Scientist: The target is a class I SAM-dependent methyltransferase from Desertihabitans.

Target sequence: MQTNKSPDPSARVMPWSEFERLRSAVLAELGGTVLDLGAGDGSRRRPLPAAQRWIGLEPDPRLAARLRRRTTGRDRVLEARAEDIPLPDASVDAVLCSFVLCSVDDPATALVEAQRLVTPATRLLDHGCRPTRDSETELRRSGLVLRSLQRLEVPVVAGWRVPLVLGLATRP

Starting binder: MSLRERAKEKLRALREFLRKAGMLHVPYLEAPYKDDDGNEYRLEVNSGKIKLSVYDSDGNLILKI

Colleague: All structures and binding effects here are computed predictions, not experimental measurements.

Scientist: The first step is G38W, in the binder's second strand, where Gly38 has no lasting contact with the target. What happens?

Colleague: Predicted binding is essentially unchanged. The tryptophan finds no partner either, so its bulk probably goes unused. The starting design remains our template.

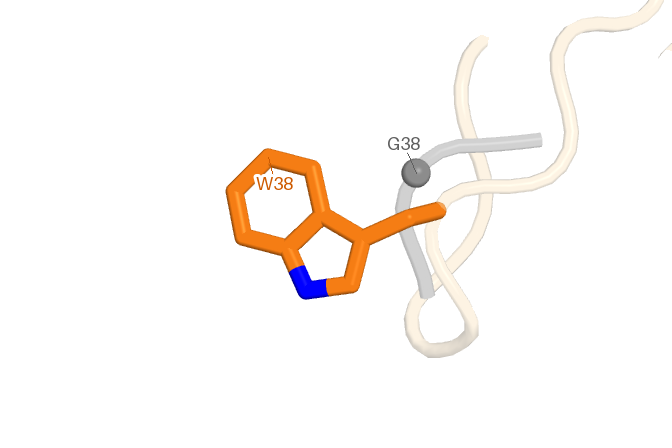
G38W, with no target residue near enough to draw; close-ups show old side chains in gray, new ones in orange and target residues in blue. Only one of the repeated predictions is pictured each time, with dashes for its possible hydrogen bonds; only those that persist from model to model count as bonds in the text.

Scientist: Binder Phe17, in the first helix, rests against the target's Trp16 and Val156. What about F17D?

Colleague: That is a predicted loss, and Phe17 stays. The model cannot place this variant reliably. A small, charged side chain is presumably a poor substitute for a ring between nonpolar neighbors.

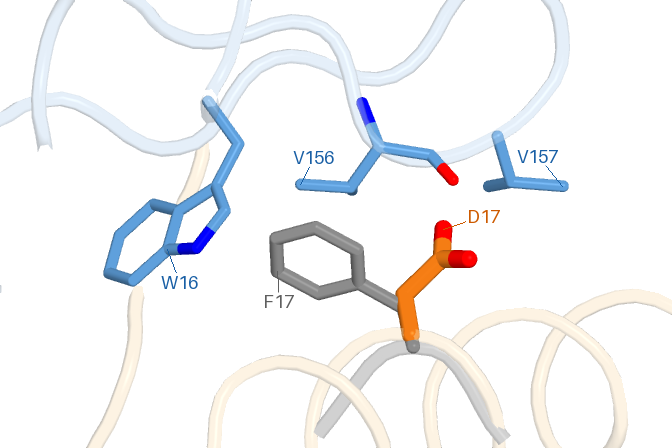
F17D laid onto the earlier pose, with target Trp16, Val156 and Val157.

Scientist: And D36N? Asp36, in a binder loop, only grazes the target's Gln2 and Thr3.

Colleague: The model sees no real difference, so the edit is left out. Asparagine makes no steady contact, and the charge here seems to matter little.

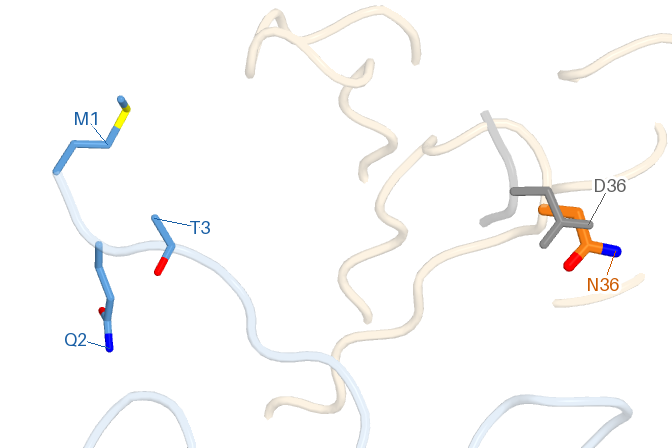
D36N beside target Met1, Gln2 and Thr3.

Scientist: Next is L14M, in the binder's first helix. Leu14 lies against target Val156, Val157 and Trp160.

Colleague: This is expected to be a stronger binder, and it becomes the template. Methionine keeps Val156 and Trp160 and trades Val157 for Val162, which binder Phe17 now reaches too. A flexible, unbranched chain may fit this nonpolar patch better, even though binder Glu30 and Ala31 lose hydrogen bonds to the target.

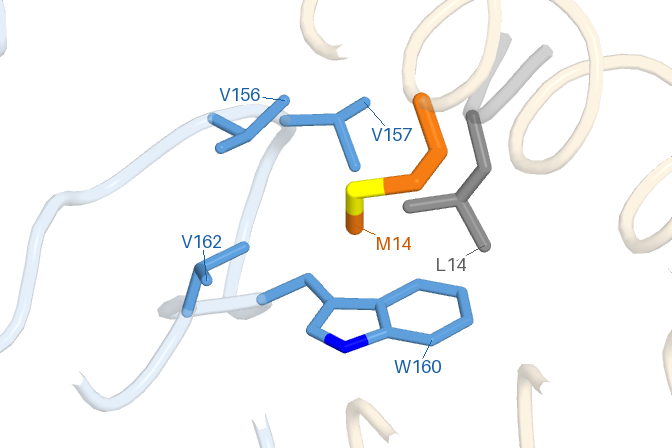
L14M among target Val156, Val157, Trp160 and Val162.

Scientist: With binder Met14 touching the target's Val156, Trp160 and Val162, what does M14Y do?

Colleague: It makes binding less likely, by the model, so methionine stays. Tyrosine retains the valines but loses Trp160. Its rigid ring probably cannot adapt to the whole patch.

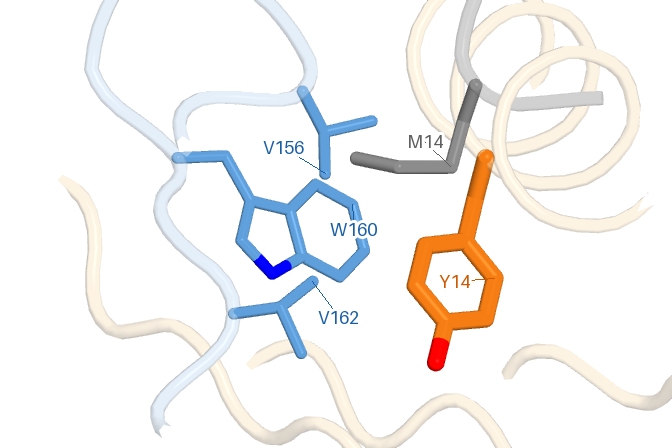
M14Y with target Val156, Trp160 and Val162.

Scientist: How about F17M+Y41R? Binder Phe17 now contacts target Trp16, Val154, Val156 and Val162, while Tyr41, in the binder's second strand, leans on target Trp160.

Colleague: The pair brings a large predicted loss and is dropped. No dependable bound arrangement emerges. Removing aromatic rings from both nonpolar contacts may be the cause, but neither edit can be blamed individually.

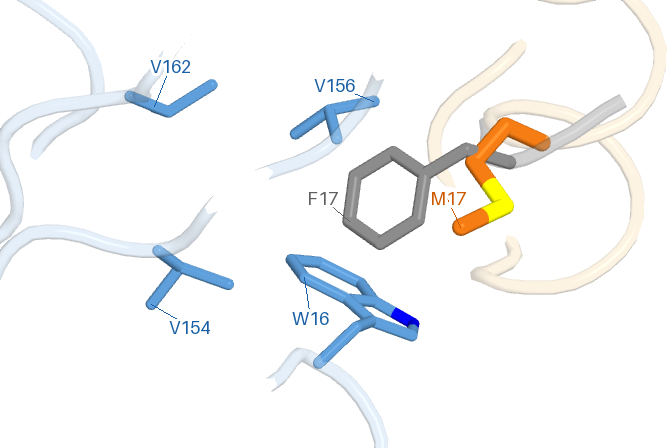
F17M, from F17M+Y41R, with target Trp16, Val154, Val156 and Val162.

Scientist: Glu30, in the binder's first strand, just brushes target Cys129 and Arg130. What comes of E30A?

Colleague: Predicted binding holds level, and the template stands. Alanine has only a faint contact with Cys129, which suggests the glutamate contributes little in this design.

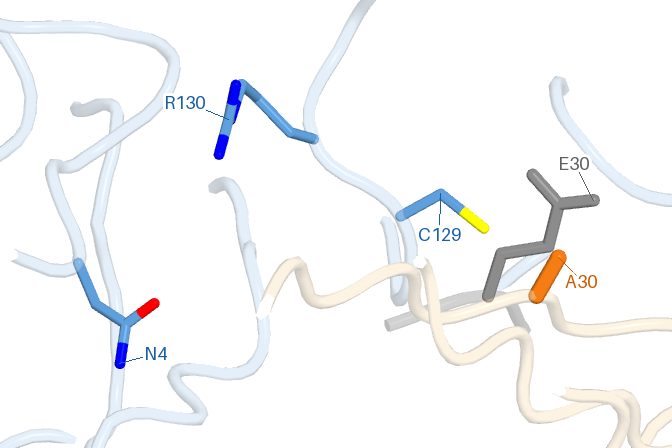
E30A near target Asn4, Cys129 and Arg130.

Scientist: Then M14I, replacing the binder methionine that spans target Val156, Trp160 and Val162?

Colleague: A weaker binder is expected, so Met14 is kept. Isoleucine touches only Trp160, and binder Phe17 loses Val162. Being nonpolar is apparently not enough, as a shorter chain that branches near the backbone covers less of the patch.

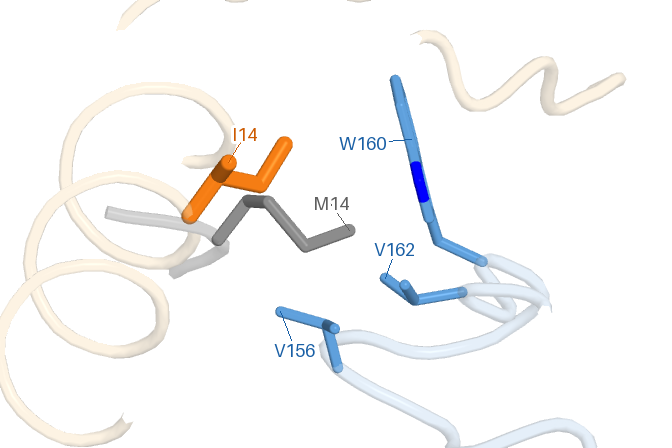
M14I with target Val156, Trp160 and Val162.

Scientist: What does E30Q do to binder Glu30's light contact with target Cys129 and Arg130?

Colleague: The prediction hardly moves, and Glu30 remains. Glutamine merely skims target Pro163. As with alanine, removing the charge seems to cost little.

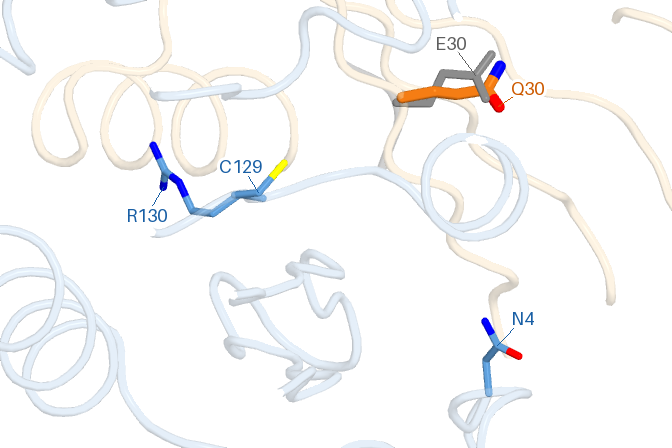
E30Q near target Asn4, Cys129 and Arg130.

Scientist: Leu52, in the binder's third strand, sits against target Trp160. How does L52E fare?

Colleague: About as well as the template, by the model, and it is not adopted. Glutamate loses the contact, but binder Leu11 picks up Trp160, while binder Pro27 and Tyr28 meet target Phe99 and Cys102. These adjustments may compensate.

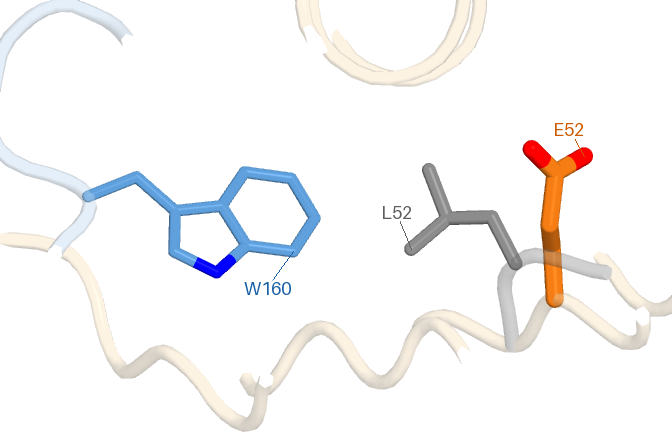
L52E beside target Trp160.

Scientist: Now F17Y, adding a hydroxyl to the binder ring that touches target Trp16, Val154, Val156 and Val162.

Colleague: The result is a predicted loss, so phenylalanine stays. The binder shifts, and tyrosine hydrogen-bonds to the backbone of target Pro155 and touches Val156 and Val157, but leaves Trp16. Binder Ala21 loses Trp16 too. Accommodating a polar group seems to cost more packing than the new bond repays.

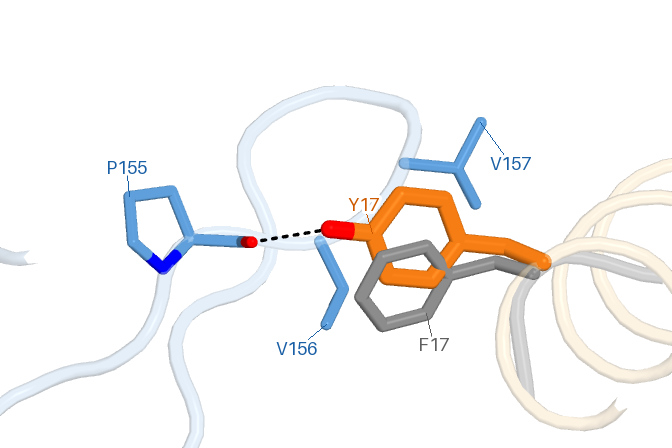
F17Y with target Pro155, Val156 and Val157, the old binder laid onto the new pose.

Scientist: Ser47, in a binder loop, has no steady partner on the target. What about S47R?

Colleague: That gives a large predicted gain and becomes the template. Arginine forms a salt bridge with target Glu58 and lies against Leu63. Its length and positive charge probably let it reach a site that serine cannot. Elsewhere, binder Lys10 gains a backbone hydrogen bond with target Trp160, while binder Met14 and Phe17 let go of Val162.

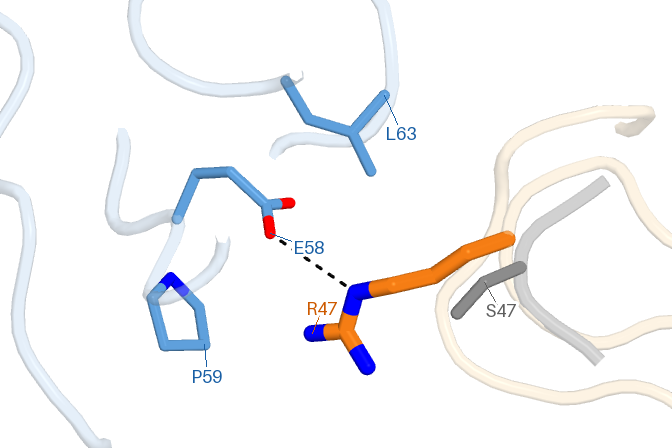
S47R with target Glu58, Pro59 and Leu63.

Scientist: And A13M? Ala13, in the binder's first helix, touches target Val157.

Colleague: It is predicted to be neutral and is not carried forward. Methionine contacts target Ala158 instead, apparently just exchanging one small contact for another.

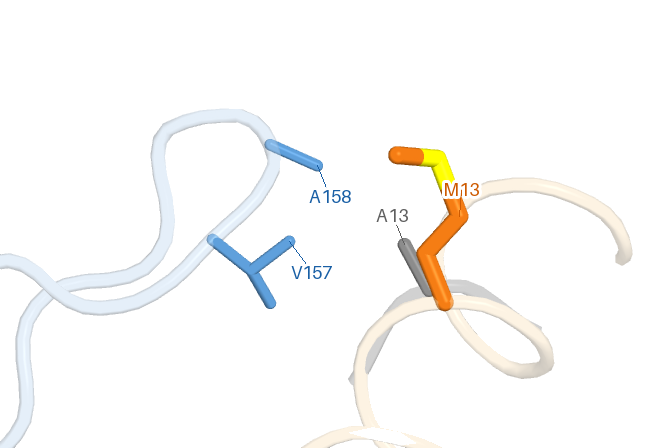
A13M beside target Val157 and Ala158.

Scientist: Tyr33, in the binder's first strand, covers target Gly159 and Trp160. What follows from Y33V?

Colleague: The variant is far less likely to bind, by the model, and Tyr33 stays. Valine still touches Trp160 but misses Gly159. The binder moves, losing the backbone hydrogen bonds from its Lys10 to target Trp160 and its Gly22 to target Ser43. The broad ring probably helps seat the binder on this turn of the target.

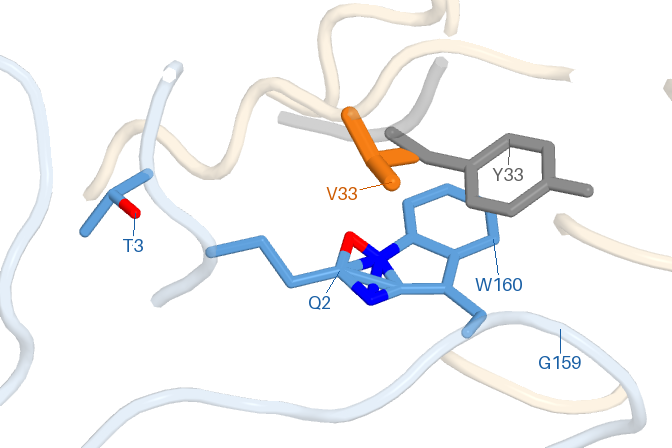
Y33V with target Gln2, Thr3, Gly159 and Trp160, the old binder laid onto the new pose.

Scientist: R47E reverses the charge of binder Arg47, which pairs with target Glu58 and touches Leu63. What is the outcome?

Colleague: We would expect a weaker binder, so arginine is retained. Glutamate holds no steady contact and may be repelled by target Glu58 and nearby Asp60. Together with serine, it suggests this position benefits from both reach and positive charge.

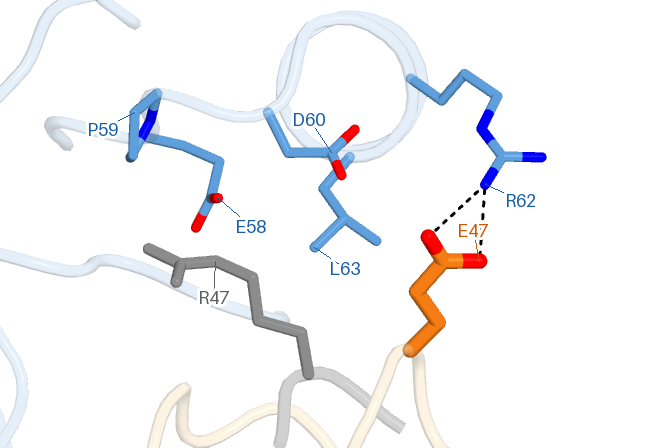
R47E near target Glu58, Pro59, Asp60, Arg62 and Leu63.

Scientist: What about A21Q+K34Y? Ala21, in the binder's first helix, touches target Trp16, and Lys34, in its first strand, has no stable contact.

Colleague: Together they yield a predicted gain, and both enter the template. Glutamine stays against Trp16 and adds a hydrogen bond to it, while tyrosine rests on target Lys5. Binder His25 also gains a hydrogen bond to target Asp41 and contact with Leu63. Any of these could help, so the credit cannot be divided between the edits.

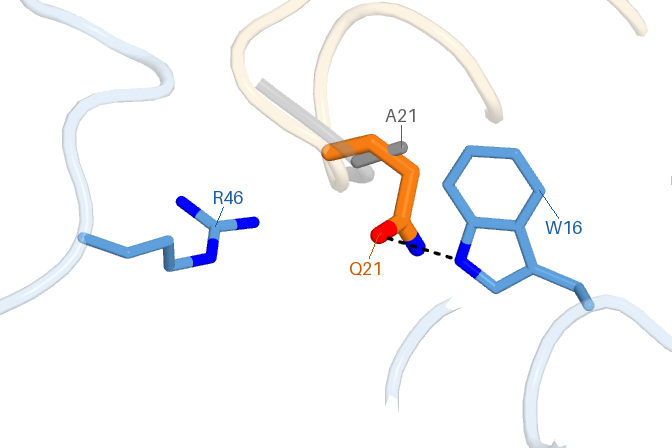
A21Q, from A21Q+K34Y, with target Trp16 and Arg46.

Scientist: And G38W on this template, where binder Gly38 still has no lasting target contact?

Colleague: Again there is no appreciable predicted change, and glycine stays. Tryptophan still engages nothing, probably because the position is too far from the target.

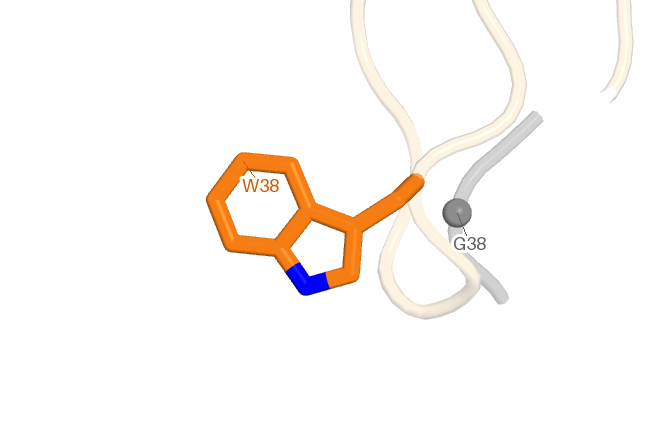
G38W, with no target residue close enough to be shown.

Scientist: Which design comes out best overall?

Colleague: The one carrying L14M+A21Q+K34Y+S47R. It is expected to be a much stronger binder than the starting design, and the model is confident of its interface.

Final binder: MSLRERAKEKLRAMREFLRKQGMLHVPYLEAPYYDDDGNEYRLEVNRGKIKLSVYDSDGNLILKI

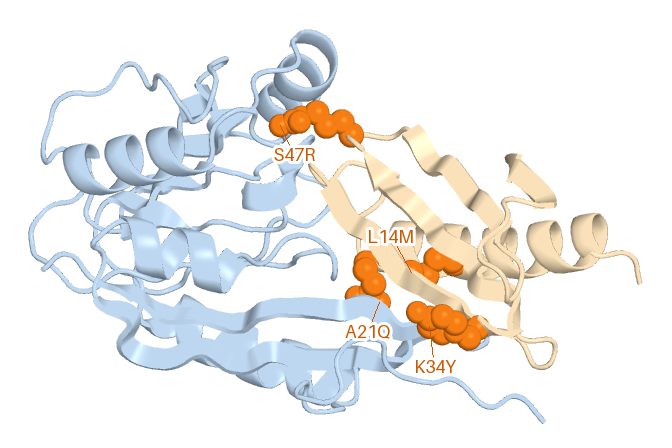
The final complex, with the target pale blue, the binder pale orange and side chains that differ from the start as orange spheres.

Scientist: So what does this target want from a binder?

Colleague: The predictions favor nonpolar coverage of the target's Trp16 and its stretch from Val156 to Val162. On the binder, that means flexible methionine at 14, phenylalanine at 17 and a broad ring at 33, with Lys10, Tyr41 and Leu43 also meeting target Trp160. Binder Met23 and the run from Val26 to Leu29 gather around target Phe99, though no step edits them.

The model also favors a long, positive side chain at binder position 47, facing target Glu58. Gln21 and Tyr34, against target Trp16 and Lys5, are supported only as a pair. Binder Glu30 forms a salt bridge with target Arg130 in the final complex, but replacing it earlier makes little difference, as do the edits tried at binder positions 13, 36, 38 and 52.

The changes to avoid in the binder, going by the predictions, are tyrosine or isoleucine at 14, aspartate or tyrosine at 17, a small side chain like valine at 33, negative charge at 47, and giving up the rings at 17 and 41 together.